# Reshaping a nanobody against a GGDEF domain-containing protein

The target is a bacterial GGDEF domain-containing protein. The site lies mainly on two helical stretches, one around Ser54 and another running from Tyr79 to Phe92.

Target sequence: MAGVHFGFDNFKQLLELNIGISERLDESRSESFTLLYCDFSTVSQEVIKSSLESVLRTSDSIVNSESDYFFVLPYTDKYGAEIVKNMFRDFFARELDSYMVSYPKDGEKPRQLLEELRDTVSTTYQNDLRCLDKFIQYR

The binder is a 114-residue nanobody, numbered sequentially along its chain rather than by an antibody scheme.

Starting sequence: QVQLVETGGGLVQPGGSLRLSCTASGFTSSKDYKTWYRQAPGKQRELVAVIFPRVGYTNYTDSVRGRFTISRDNTKNMVYLQMNSLKPEDTAVYYCNVGFTRSWGQGTQVTVSS

The two are predicted to dock like this:
Amino acid sequence: MAGVHFGFDNFKQLLELNIGISERLDESRSESFTLLYCDFSTVSQEVIKSSLESVLRTSDSIVNSESDYFFVLPYTDKYGAEIVKNMFRDFFARELDSYMVSYPKDGEKPRQLLEELRDTVSTTYQNDLRCLDKFIQYR
Amino acid sequence: QVQLVETGGGLVQPGGSLRLSCTASGFTSSKDYKTWYRQAPGKQRELVAVIFPRVGYTNYTDSVRGRFTISRDNTKNMVYLQMNSLKPEDTAVYYCNVGFTRSWGQGTQVTVSS
């Protein structure tokens, strides 16, 4: 089994868990874990499932909302996350819209990480990632 | 550091066949995914074929599907590309990669010309 799939509603708690693990291990790295977003909207569900089994490690976490996939990659900087993204690209033999943010460099709390991700994906790919609004709410 | 050596290229007529070989030295795993890329003059390097050994999955760029076959020999840490029904548009320098490494070999030239 490669990667652990969590319910999308648990995404914030999953990020809190990974932040807590990083703090407990007393890591001083600027990129302790990386959150990788990929748009799988052009890929069938059966091919997606096979790709997850081939590409991800057992320590990796997966959440998705429809075709928007998010991977929490522990102990992985952006260079390592780029390798993961390229493995998906090669698996599908096509380019993918993607973006990555790293804890703590790009944000120290789940809201900050998800806000950066949503805002950049929205401006870069014209995908608003409205699924993330429930975790980012400003009032 | 992984060192990659591609061999087997050459000049061939349209419709002909070639088999490329790639030897990887240094620290690699037989379970690492393996790829072939190619680069024609003035163009960007593009994927040709990939194999993911852990699940036995292969894929190909559309222009070579059905004509090219990627394979490997675990006992010799080698990866191969069998190229059949070659066309002039297949002319390029071919490169292999094992796991995602930043290092590239010199590649092997494939020229398809009448």

Every structure and binding effect here is computed; none is measured. Each design is built on and compared with the best so far, called the reference.

## R102I

Does the R102I variant bind more tightly than the starting nanobody? No, predicted binding is far weaker. Arg102, in the binder's CDR3 loop, rests against the target's Tyr79 and hydrogen bonds to it. Isoleucine is shorter and has no polar tip, which may explain why no reliable pose emerges.

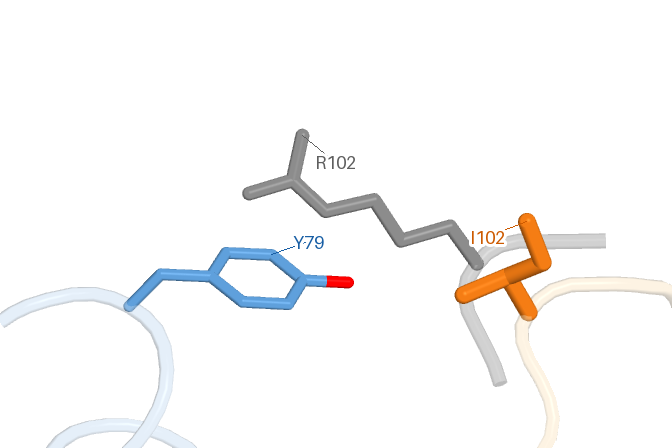
R102I beside the target's Tyr79, with the old side chain gray, the new one orange and the target blue. Throughout, dashed lines are the polar contacts of just the one model drawn; only those that persist from model to model count as bonds in the text.

## T35S and V50T

Would T35S with V50T be preferred for engaging the target? No, the reference is predicted to bind much better. The binder's Thr35 (CDR1) grazes the target's Asp90, while its Val50 (CDR2) sits against that residue. Removing a methyl from one and making the other polar may spoil a snug fit, but the variant's placement is uncertain and neither substitution can be singled out.

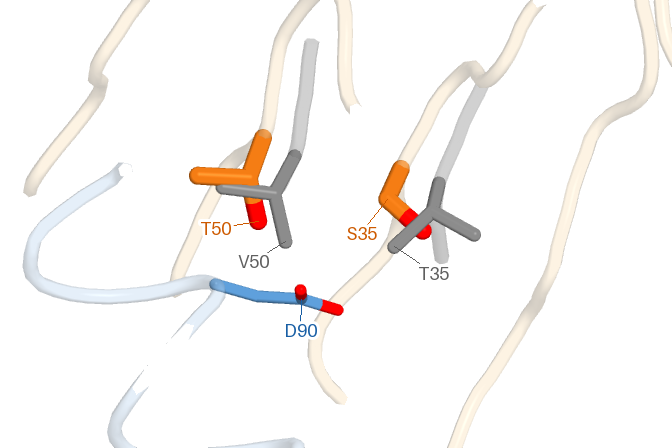
T35S and V50T near the target's Asp90.

## Y57V

Could Y57V give the binder a tighter hold? Yes, the modelled hold is tighter. Tyr57 in CDR2 lies against the target's Phe91 and hydrogen bonds to its backbone, whereas valine only brushes Asp90 and Phe91.

The gain may come from a shift in pose. The binder's Arg54 now meets the target's Glu53, its Val55 reaches Phe91, and its Asn59 bonds to the Asp90 backbone. Framework residues give ground: Tyr37 loses its bond to Asp90, and Leu47 leaves Asp90 and Ala93. This design becomes the reference.

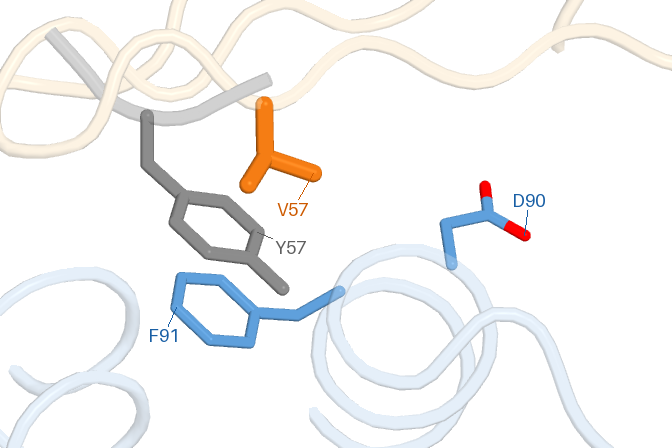
Y57V with the target's Asp90 and Phe91.

## Y33A and F100H

Would you expect Y33A with F100H to loosen the hold? No, the pair is predicted to tighten it. Tyr33 in CDR1 touches the target's Val55 and Met87, while alanine makes no lasting contact. In CDR3, Phe100 meets the target's Ile83 and bonds through its backbone to the target's Arg57. His100 instead lies against Asn86, Met87 and Asp90, hydrogen bonding to the last.

The pose moves again, restoring the Tyr37 and Leu47 contacts just lost, while Arg54 leaves Glu53 and Asn59 leaves Asp90. Both substitutions carry forward, though this comparison cannot divide the credit.

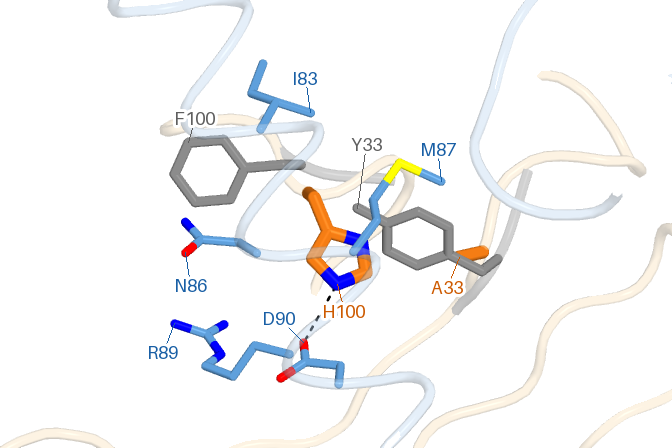
F100H and Y33A by the target's Ile83, Asn86, Met87, Arg89 and Asp90, with the old binder laid onto the new pose.

## A33Y

Does A33Y leave binding intact? No, it severely impairs predicted binding. The returning tyrosine regains the target's Val55 and Met87, but the binder shifts. Despite new contacts from its Thr35, Arg54 and Asn59, Tyr37 loses its bond to Asp90 and Leu47 pulls away. With His100 present, a bulky ring at 33 seems to prevent the better seating.

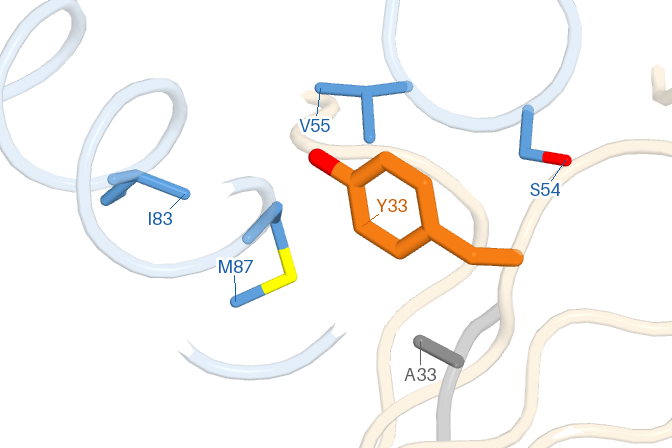
A33Y with the target's Ser54, Val55, Ile83 and Met87.

## F52L

Would F52L be a step backward? Yes, computed binding worsens sharply. Phe52 in CDR2 bridges the two helices, touching the target's Ser54, Met87, Asp90 and Phe91. Leucine is also hydrophobic but probably lacks the breadth to span them, and the variant finds no convincing pose.

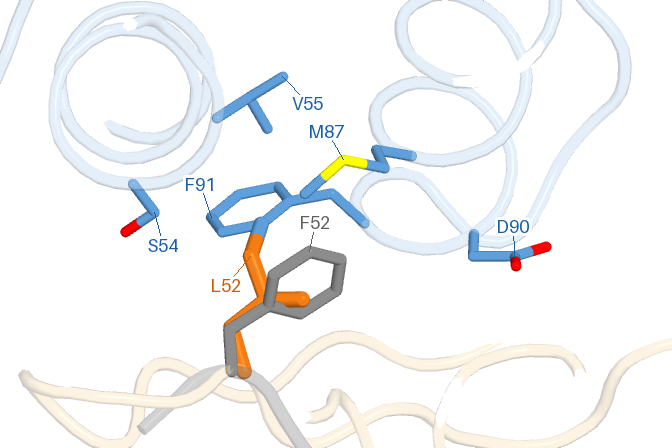
F52L among the target's Ser54, Val55, Met87, Asp90 and Phe91.

## R102S

Does the R102S variant bind more tightly than the reference? No, it is expected to bind far more weakly, with no dependable pose. Here the binder's Arg102 leans on the target's Tyr79 and bonds to it through its own backbone. Serine could supply that backbone bond too, so this loss, like isoleucine's, suggests that arginine's length or charge matters.

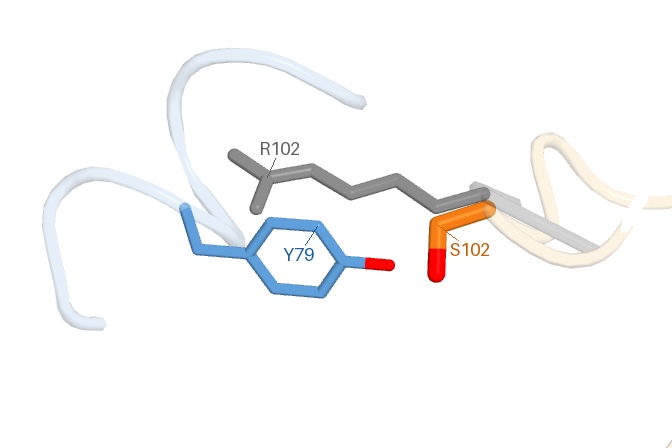
R102S near the target's Tyr79, with the variant laid onto the earlier pose.

## H100G

Would H100G be preferred over the reference? No, the prediction strongly favors the reference. Glycine removes the binder's ring from the target's Asn86, Met87 and Asp90, along with its hydrogen bond. An empty space and a floppier CDR3 could both explain why the complex cannot be placed with confidence.

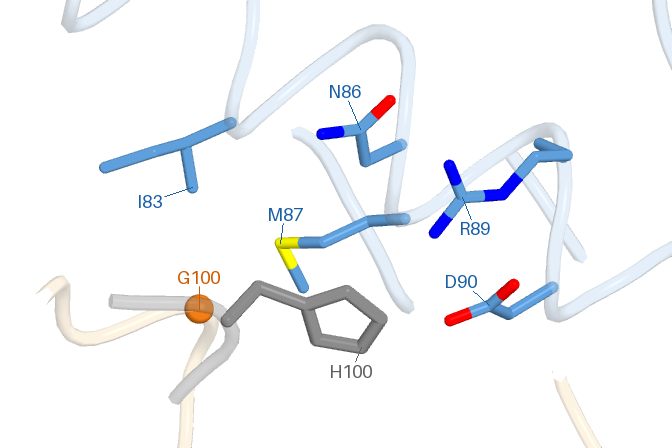
H100G, laid onto the earlier pose, with the target's Ile83, Asn86, Met87, Arg89 and Asp90.

## F52S and H100R

Could F52S with H100R tighten the hold? No, the predicted hold is much looser and the pose unresolved. Serine strips away the binder's ring over the target's Met87 and Phe91. Arginine might in principle pair with Asp90, but it is longer and more flexible than the histidine it replaces. Either substitution could be responsible.

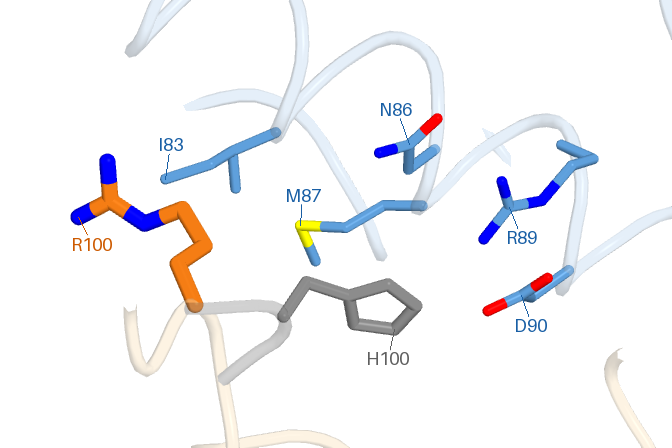
H100R, laid onto the earlier pose, with the target's Ile83, Asn86, Met87, Arg89 and Asp90.

## F52M

Would you expect F52M to loosen the hold? Yes, the modelled hold loosens greatly, leaving no trustworthy pose. Methionine is long and oily, yet offers no flat face to the target's Ser54, Met87 and Phe91. Together with leucine, it suggests that the binder's position 52 needs aromatic shape as well as hydrophobicity.

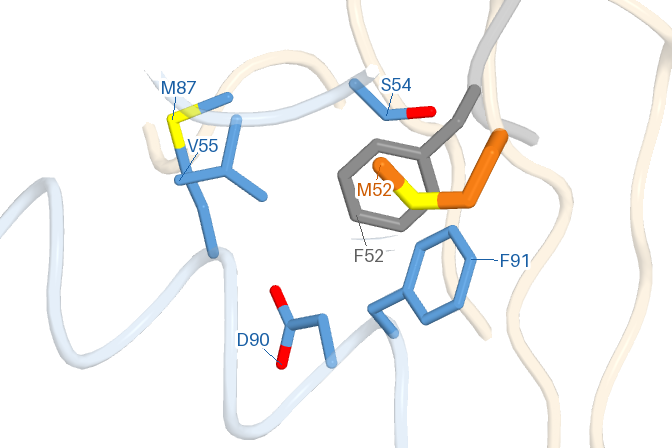
F52M among the target's Ser54, Val55, Met87, Asp90 and Phe91.

## V57Y

Does V57Y leave binding intact? Yes, and predicted binding improves. The binder's Val57 already touches the target's Phe91, but tyrosine adds a hydrogen bond to that residue's backbone, while Phe52 gives up touching Asp90.

This reverses an earlier gain, so the preference at 57 evidently depends on context, perhaps on the seating that came with Ala33 and His100. The design becomes the reference.

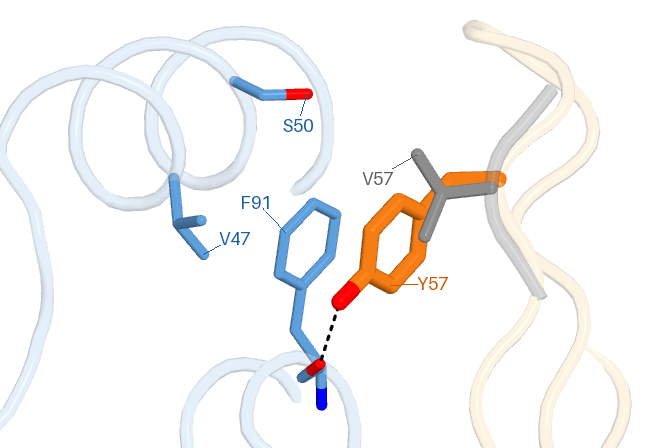
V57Y with the target's Val47, Ser50 and Phe91.

## Y57H and H100L

Would Y57H with H100L be a step backward? Yes, a large one in the prediction, with no clear pose. At the binder's position 57, histidine may be too short to reproduce tyrosine's bond to the target's Phe91. At 100, leucine offers neither a flat ring nor a hydrogen bond for Asp90. Their separate effects are unknown.

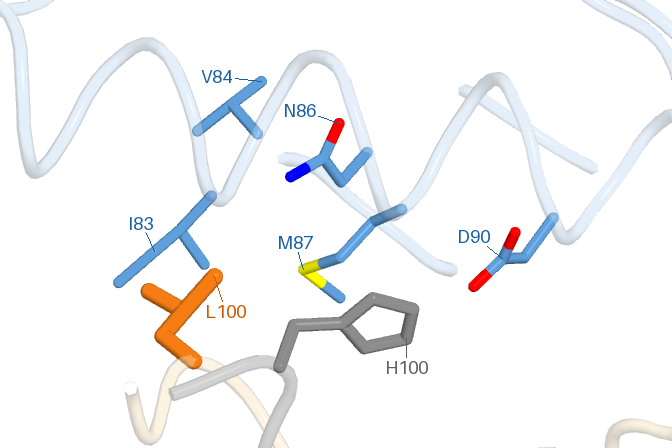
H100L, laid onto the earlier pose, with the target's Ile83, Val84, Asn86, Met87 and Asp90.

## Y57W

Does the Y57W variant bind more tightly than the reference? No, predicted binding is essentially unchanged. Tryptophan keeps tyrosine's contact and backbone bond with the target's Phe91 and also reaches the target's Val47. The binder's Val55 and Asn59 gain contacts, but Arg102 loses its backbone bond to Tyr79. These changes may offset each other, and Tyr57 stays.

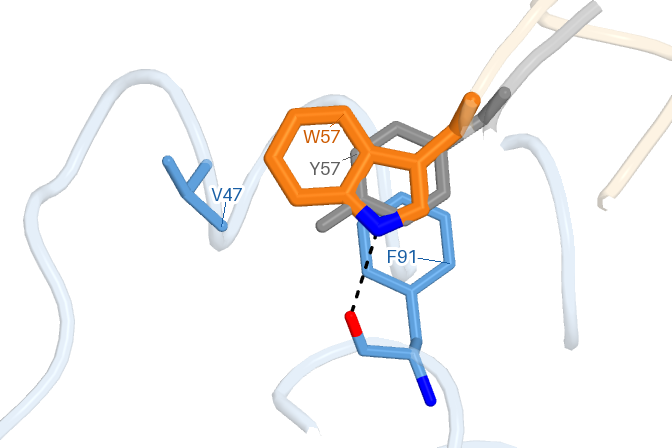
Y57W with the target's Val47 and Phe91.

## V55P

Would V55P be preferred for engaging the target? No, the reference is expected to bind far better. The binder's Val55, in CDR2, touches the target's Glu53 and Ser54, whereas proline keeps no steady contact. The pose shifts and neighboring Arg54 loses its bond to the Ser54 backbone, plausibly because proline constrains the loop.

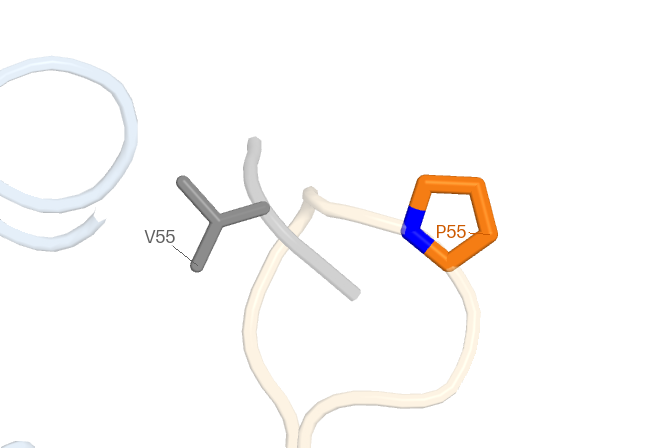
V55P with the old binder laid onto the new pose and no target residue close enough to draw.

## R54G and T101P

Could R54G with T101P give a tighter hold? No, the computed hold is far looser, and no settled pose appears. Glycine removes the CDR2 arginine that bonds to the target's Ser54 backbone. Thr101 only skims the target's Tyr79, but proline there could distort CDR3 between His100 and Arg102. The blame cannot be assigned to just one.

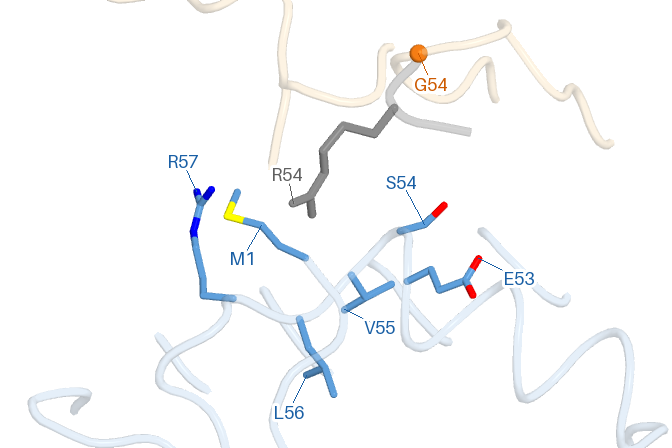
R54G, laid onto the earlier pose, with the target's Met1 and Glu53 through Arg57.

## V55I and H100F

Would you expect V55I with H100F to loosen the hold? No, the predicted hold is about the same. The binder's Ile55 keeps the target's Ser54 and trades Glu53 for Ser50 and Phe91. Phe100 covers Asn86, Met87 and Asp90 without histidine's hydrogen bond, and Arg102 bonds to Tyr79 by its side chain instead of its backbone. A ring at 100 may matter more than the bond, unless Ile55 is compensating. The reference stays.

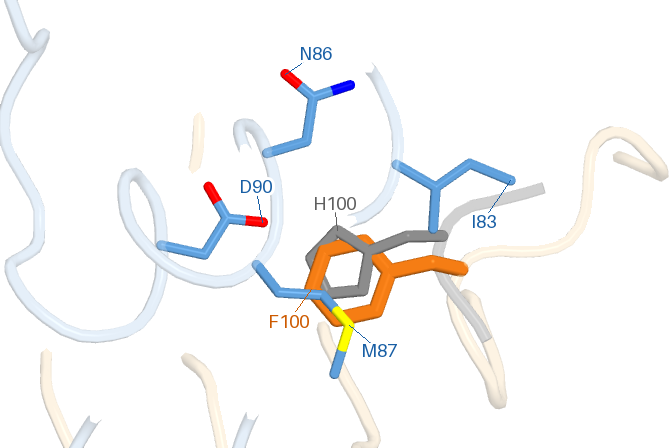
H100F with the target's Ile83, Asn86, Met87 and Asp90.

## What this target wants

The best design is the one produced by V57Y, which differs from the start only by Y33A and F100H. It is predicted to bind far better than the starting nanobody, with a confidently modelled interface.

Final sequence: QVQLVETGGGLVQPGGSLRLSCTASGFTSSKDAKTWYRQAPGKQRELVAVIFPRVGYTNYTDSVRGRFTISRDNTKNMVYLQMNSLKPEDTAVYYCNVGHTRSWGQGTQVTVSS

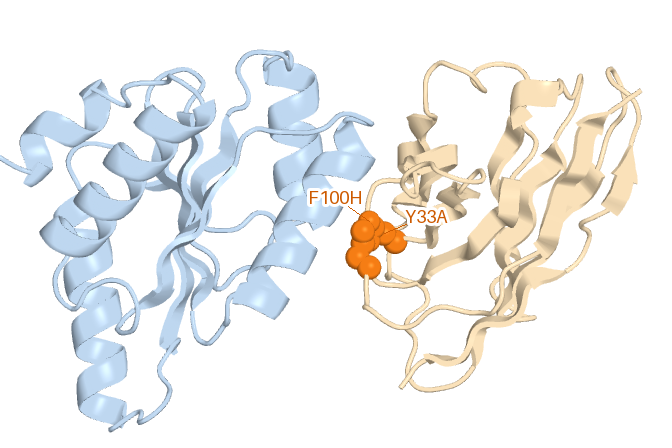
The final complex, with the target pale blue, the binder pale orange and side chains that differ from the start as orange spheres.

The predictions favor rings over the target's Asn86 to Phe91 stretch. On the binder, that means phenylalanine at 52, tyrosine or tryptophan at 57 to bond to the Phe91 backbone, and histidine at 100, or phenylalanine alongside Ile55. Alanine at 33 appears to let Tyr37 and Leu47 settle against the target's Asp90, which the binder's Val50 also touches.

At the edges, they favor the binder's Arg102, which meets the target's Tyr79 and forms a salt bridge with Glu82, and a branched hydrophobic residue at 55 beside Arg54, which bonds to the target's Ser54 backbone.

They disfavor non-aromatic residues at 52, shorter uncharged ones at 102, glycine at 100, proline at 55, and tyrosine at 33 alongside His100. Position 57 adds a caution: a substitution that helps in one pose is worth revisiting once the pose changes.